Nanobody mutations against a DeoR family transcriptional regulator

The target is a DeoR family transcriptional regulator from Lactobacillaceae.

Target sequence: MNQEQRLLKIKELLKQRQHLSTRELATYFKVSFDTARRDVIHLTSTGQAIRVHGGLMATRKSSITALLLAKTSRI

Starting nanobody, numbered sequentially along the chain: QVQLQESGGGLVQAGGSLRLSCTYSGQISSIDGVGWFRQAPGKERETVATIDFIIGITQYADAVKGRFTISRDNAKDTVYLEMNSLKPEDTAVYYCASGEIYFGDLRVKNWGQGTQVTVSS

Predicted starting complex, target first:
Amino acid sequence: MNQEQRLLKIKELLKQRQHLSTRELATYFKVSFDTARRDVIHLTSTGQAIRVHGGLMATRKSSITALLLAKTSRI
Amino acid sequence: QVQLQESGGGLVQAGGSLRLSCTYSGQISSIDGVGWFRQAPGKERETVATIDFIIGITQYADAVKGRFTISRDNAKDTVYLEMNSLKPEDTAVYYCASGEIYFGDLRVKNWGQGTQVTVSS
Repeated sequence: MNQEQRLLKIKELLKQRQHLSTRELATYFKVSFDTARRDVIHLTSTGQAIRVHGGLMATRKSSITALLLAKTSRI
Repeated sequence: QVQLQESGGGLVQAGGSLRLSCTYSGQISSIDGVGWFRQAPGKERETVATIDFIIGITQYADAVKGRFTISRDNAKDTVYLEMNSLKPEDTAVYYCASGEIYFGDLRVKNWGQGTQVTVSS
């Protein structure tokens, strides 16, 4: 619905997909291309994703890596 | 108009495996996603797993994570639920459903008739 909720969902999607295009995001969330583009800019400008041509990439290799790091820090 | 047909239910021993199939037909271009739902006697129908047709994201209920796998075969217009390490509490009628994706969630528009899965202890 609002941008904040959409940005959280995009971060969850990046746990399953290393790369997401702006077009894919616009279609998936049923928002305009410009709205999806602003989301990409926000995530990449704040270091939450890596900006690439036509979209964004996860900042880390995979969700498994992030999970393993979380488990290690608790042990 | 979308039609859904489930198959593959049955009786299986605890620890066993079963694969459910959901074949969809009709206005297939209107389908954004498909999900498996289940309803045990006396309980509310609950989401088991979903797959979106836009970017291929899968989601699972916590109770089935690591044991169940949802997948799609586009050539056969079929979505599968592969169920492993089955437990008696998985006993339910399993329903296939299709619909639209709205904010990442499946909004069901069509239901299948259901297929019984019974897991004996």

All structures and binding effects here are predictions from modelled interfaces, not measurements.

Round 1. How does Ile55Phe, in the binder's CDR2, alter the interaction with the target?

Result: The predicted interaction is diminished. Ile55 packs against the target's Leu13, Glu24 and Tyr28 and makes a backbone hydrogen bond to Arg17. With phenylalanine, no reliable pose emerges, perhaps because the rigid ring is too bulky here. The starting design remains the running best.

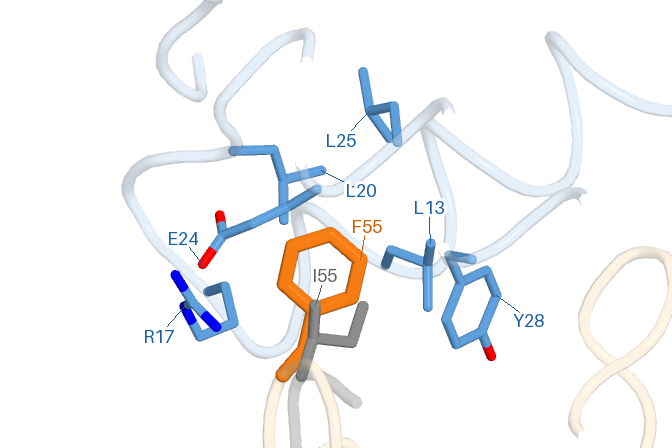
Ile55Phe near the target's Leu13, Arg17, Glu24 and Tyr28, with the old side chain gray, the new one orange and target residues blue. Here and below, any dashes link polar atoms that lie close in one sampled model; a bond that most other predictions lack is treated as absent in the text.

Round 2. Up, down or flat: binding after Ile54Tyr and Ile55Leu together in CDR2?

Result: Up, by prediction. Tyr54 keeps isoleucine's contacts with the target's Thr27 and Tyr28 and also reaches Glu24. Leu55 still rests on Glu24 and Tyr28 but gives up Leu13 and the Arg17 bond. This round cannot divide the credit, and both mutations enter the running best.

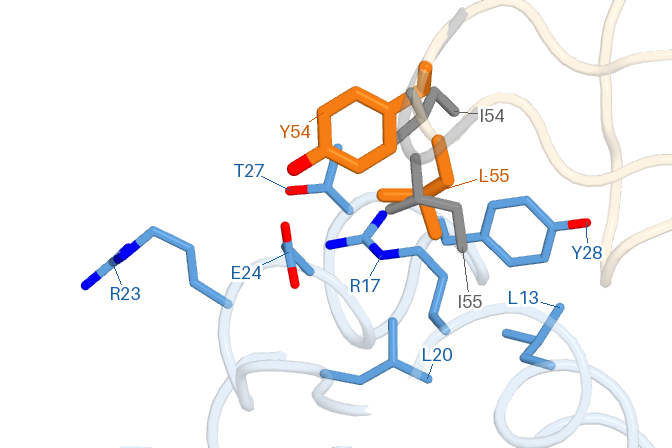
Ile54Tyr and Ile55Leu beside the target's Glu24, Thr27 and Tyr28.

Round 3. Do Asp52Asn and Tyr54His, both in CDR2, hurt binding?

Result: Yes, modelled binding suffers badly. In the running best, Asp52 and Tyr54 both lie against the target's Tyr28, but the variant has no dependable pose. Either the lost charge or the smaller ring could be responsible. Neither is kept.

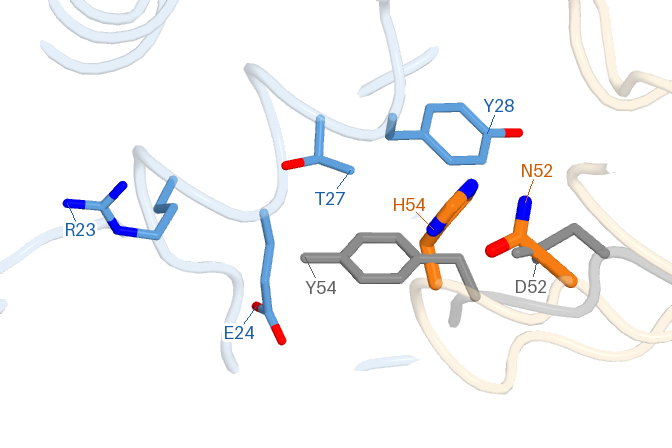
Asp52Asn and Tyr54His near the target's Glu24, Thr27 and Tyr28.

Round 4. Is the CDR3 variant Asp105Glu worth synthesizing for tighter binding?

Result: Probably not, as predicted binding looks unchanged. Glutamate preserves the salt bridge to the target's Lys9 and adds some packing against it. The negative charge seems to matter more than its reach. Asp105 stays.

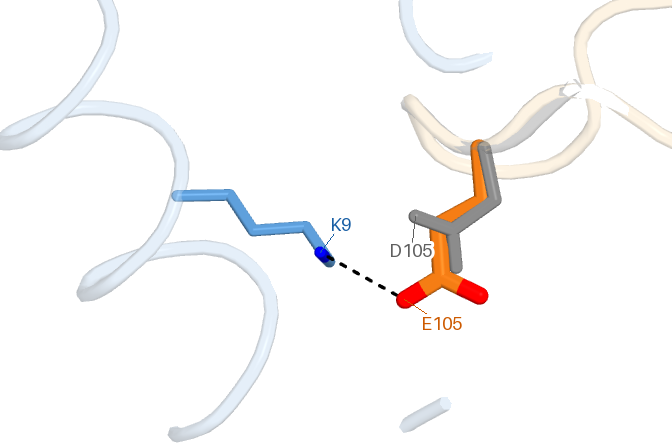
Asp105Glu beside the target's Lys9.

Round 5. Would Thr58Asp, in CDR2, strengthen the binder's grip?

Result: No, the predicted grip is far weaker. Thr58 hydrogen-bonds to the target's Gln16 through both backbone and side chain, whereas the aspartate variant cannot be placed with confidence. A carboxylate cannot donate a hydrogen bond as a hydroxyl can, which may explain the loss. Thr58 stays.

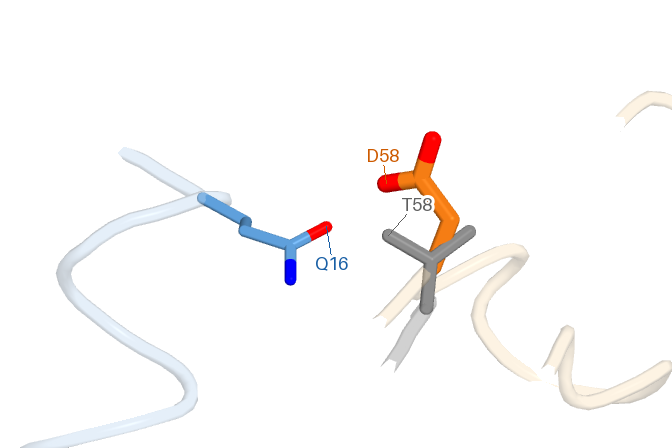
Thr58Asp beside the target's Gln16.

Round 6. Can Phe103Gly, in CDR3, be regarded as beneficial for engaging the target?

Result: Yes, it is predicted to be beneficial. Phenylalanine's packing on the target's Met1 gives way to a backbone hydrogen bond with Lys9, while the binder's Ile101 loses contact with Tyr28. Glycine's small size and flexibility plausibly let the loop settle closer to the target's helix. Gly103 joins the running best.

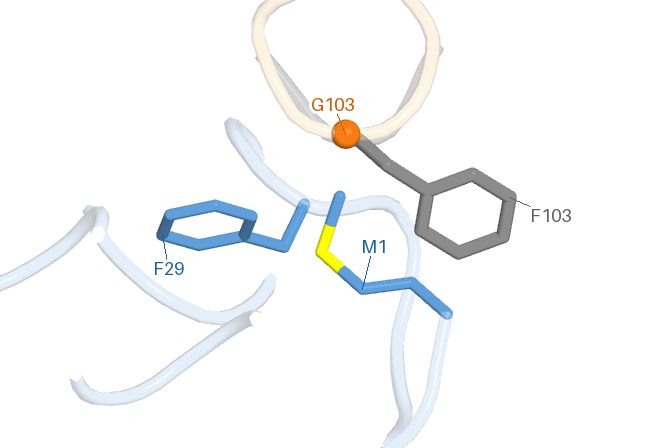
Phe103Gly near the target's Met1 and Phe29.

Round 7. How does Asp52Tyr alter the interaction?

Result: The computed interaction is greatly diminished. Asp52 sits against the target's Tyr28, and the variant yields no trustworthy pose. Both replacements tried here remove the charge, so a small acidic residue may be needed, although the asparagine was not tested alone. Asp52 stays.

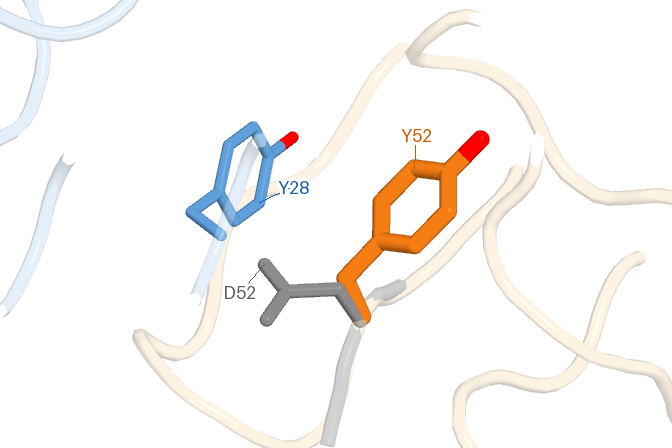
Asp52Tyr laid onto the earlier design's pose, beside the target's Tyr28.

Round 8. Up, down or flat: binding after Gly103Lys?

Result: Down, in the model. Lysine packs on the target's Met1, as phenylalanine did, and the backbone bond to Lys9 disappears. The binder's Ile101 regains Tyr28, suggesting that a side chain returns the loop to its earlier arrangement. Gly103 stays.

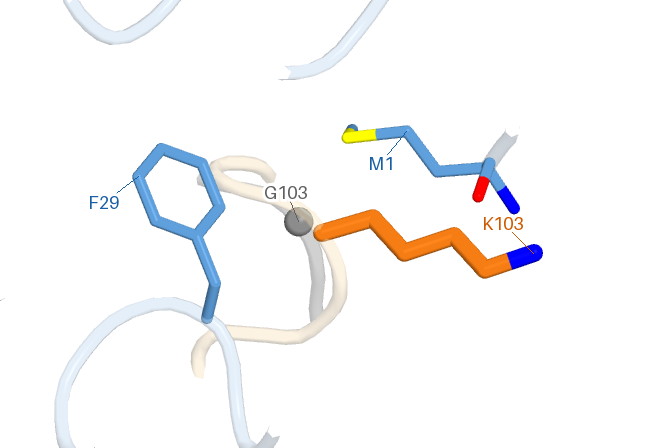
Gly103Lys near the target's Met1 and Phe29.

Round 9. Does Tyr102Asn, in CDR3, hurt binding?

Result: No, predicted binding is essentially unchanged. Tyrosine only grazes the target's Lys30, and asparagine only brushes Met1 and Phe29, so little seems at stake. The running best keeps Tyr102.

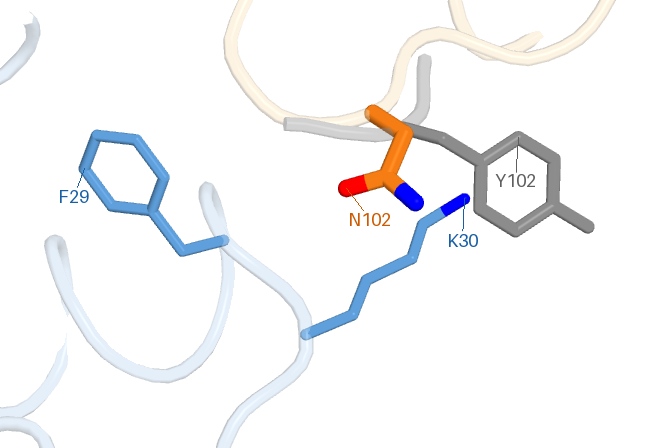
Tyr102Asn near the target's Phe29 and Lys30.

Round 10. Is Leu55Ser worth synthesizing for tighter binding?

Result: No, it is expected to bind far worse. Leucine covers the target's Glu24 and Tyr28, while serine leaves the pose uncertain. Taken with the phenylalanine result, this suggests that the site needs a medium-sized aliphatic side chain. Leu55 stays.

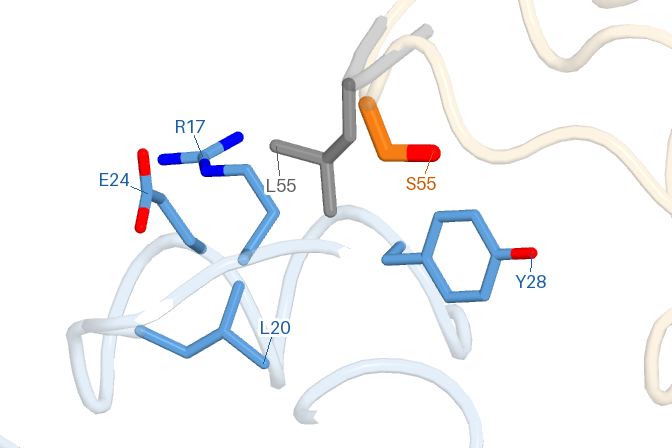
Leu55Ser laid onto the earlier design's pose, near the target's Arg17, Leu20, Glu24 and Tyr28.

Round 11. Would Gly103Tyr strengthen the grip?

Result: No, it weakens the modelled grip. Again the side chain lies on the target's Met1, the Lys9 backbone bond goes, and the binder's Ile101 returns to Tyr28. Since aromatic and charged residues behave alike, bulk is the likely problem. Gly103 stays.

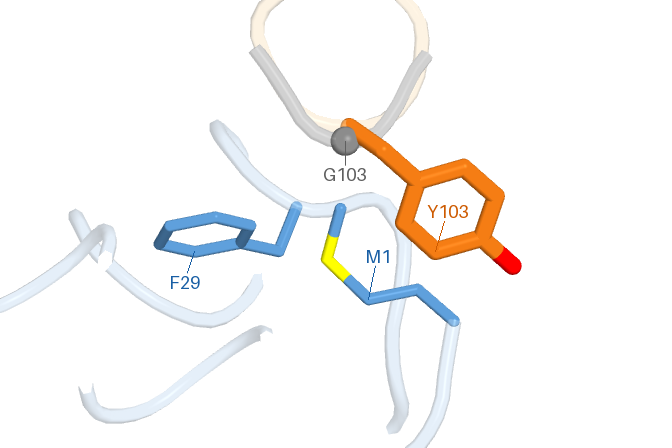
Gly103Tyr near the target's Met1 and Phe29.

Round 12. Can the reversion Tyr54Ile be regarded as beneficial?

Result: No, it is predicted to be detrimental. Isoleucine holds the target's Thr27 and Tyr28 but loses Glu24. The binder's Leu55 gains packing on Leu20 and a backbone bond to Arg17, and its Ile101 touches Tyr28, yet these do not compensate. This isolates a benefit from Tyr54, probably its broader coverage of the helix, and it stays.

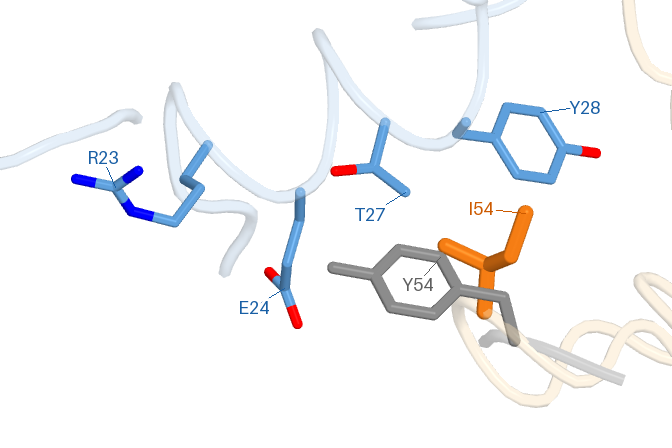
Tyr54Ile beside the target's Arg23, Glu24, Thr27 and Tyr28.

Round 13. How does Ile101Thr, in CDR3, alter the interaction?

Result: The predicted interaction is enhanced. Position 101 keeps its backbone hydrogen bond to the target's Lys30, and the new contacts appear nearby. The binder's Gly103 now bonds backbone to backbone with the target's Tyr28, and Gly104 adds a backbone hydrogen bond to the same residue. The smaller, more polar threonine may allow this closer approach. Thr101 enters the running best.

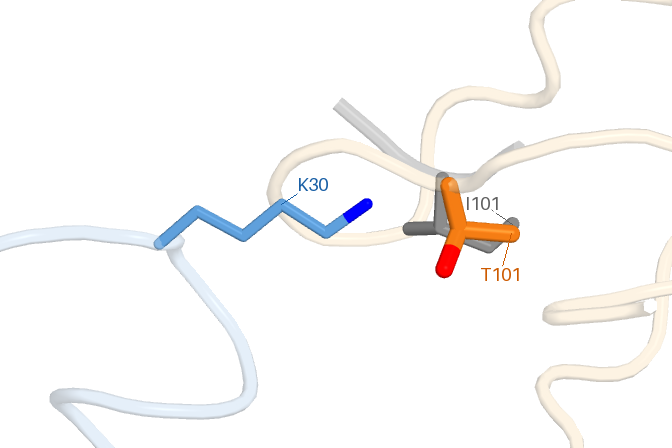
Ile101Thr beside the target's Lys30.

Round 14. Up, down or flat: binding after Tyr54Glu?

Result: Sharply down, by prediction. Glutamate retains only the target's Thr27, losing Glu24 and Tyr28, although the binder's Ile57 picks up Arg17. The ring's packing surface is gone, and the new charge may be repelled by Glu24. Tyr54 stays.

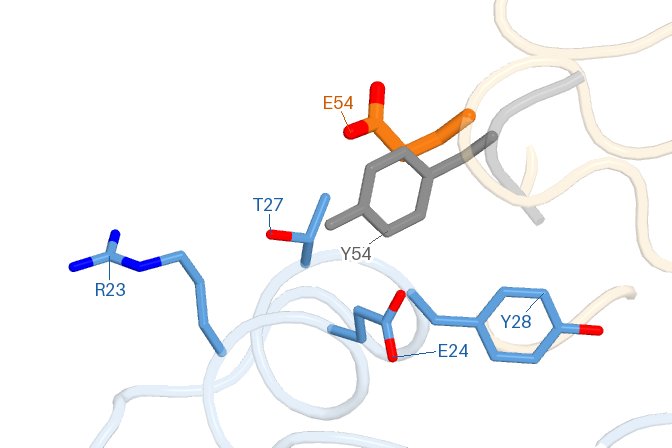
Tyr54Glu beside the target's Arg23, Glu24, Thr27 and Tyr28.

Round 15. Do Asp32Ser in CDR1 and Gly103Met in CDR3 hurt binding?

Result: Yes, computed binding falls steeply. Serine makes no lasting contact where Asp32 formed a salt bridge with the target's Lys30. Methionine trades the Tyr28 backbone bond for packing on Met1. The binder also loses Asp105's salt bridge to Lys9 and Ile57's contact with Tyr28. Either mutation could contribute, and neither is kept.

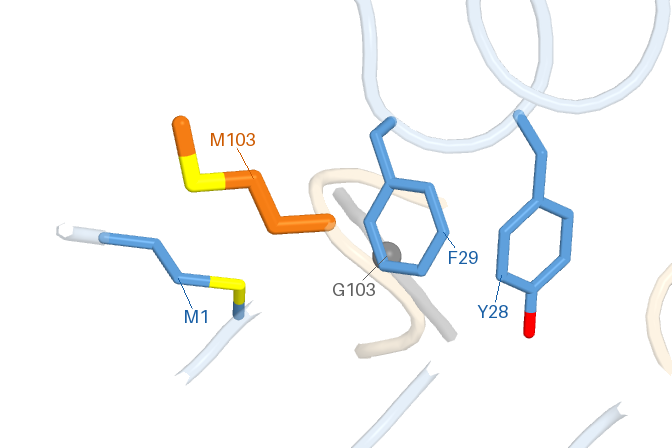
Gly103Met near the target's Met1, Tyr28 and Phe29.

Round 16. Is the CDR1 variant Ile28Thr worth synthesizing for tighter binding?

Result: Probably not, since modelled binding stays about level. Neither side chain makes steady contact with the target, which presumably explains the indifference. The binder keeps Ile28.

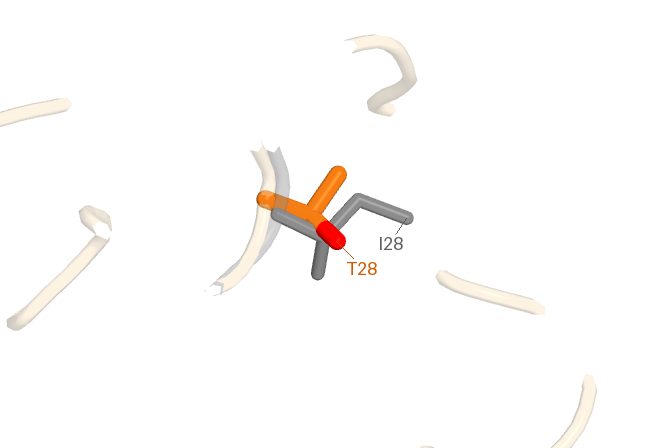
Ile28Thr, with no target residue close enough to draw.

Round 17. Would Tyr54Ile with the CDR3 mutation Leu106Ile strengthen the grip?

Result: No, the predicted grip weakens. Position 54 again loses the target's Glu24, and the binder's Ile57 slips off Tyr28. Position 106 has no persistent target contact with either residue. Given round 12, losing the tyrosine is the likelier cause. Neither mutation is kept.

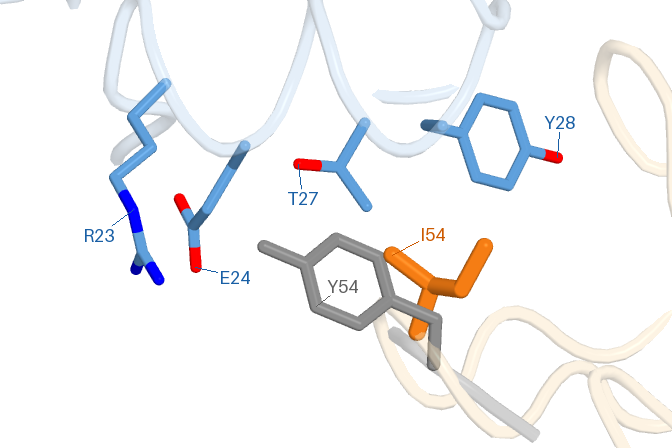
Tyr54Ile beside the target's Arg23, Glu24, Thr27 and Tyr28.

The best design overall comes from round 13 and carries Ile54Tyr, Ile55Leu, Ile101Thr and Phe103Gly. It is predicted to bind far better than the start, with a confidently modelled interface.

Its sequence: QVQLQESGGGLVQAGGSLRLSCTYSGQISSIDGVGWFRQAPGKERETVATIDFYLGITQYADAVKGRFTISRDNAKDTVYLEMNSLKPEDTAVYYCASGETYGGDLRVKNWGQGTQVTVSS

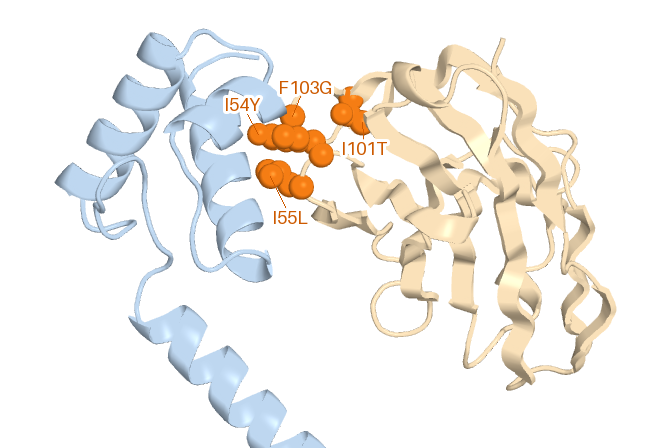
The whole final complex, with the target pale blue, the binder pale orange and side chains that differ from the start as orange spheres.

The predictions favor a binder that surrounds the target's Tyr28. In CDR2, that means aspartate at 52, tyrosine at 54 spanning the target's Glu24, Thr27 and Tyr28, and a medium aliphatic residue at 55. Ile57, never varied, packs on the target's Leu13, Gln16 and Tyr28, while Thr58 hydrogen-bonds to Gln16.

In CDR3, they favor threonine at 101 and glycine at 103, with backbone hydrogen bonds from 101 to the target's Lys30 and from 103 and 104 to its Tyr28. Acidic residues pair with the target's lysines: Asp32 with Lys30, and aspartate or glutamate at 105 with Lys9. Binder positions 28 and 102 tolerate the swaps tried.

The predictions argue against bulky side chains at binder position 103, tyrosine at 52, phenylalanine or serine at 55, a return to isoleucine at 54, and the acidic replacements tried at 54 and 58.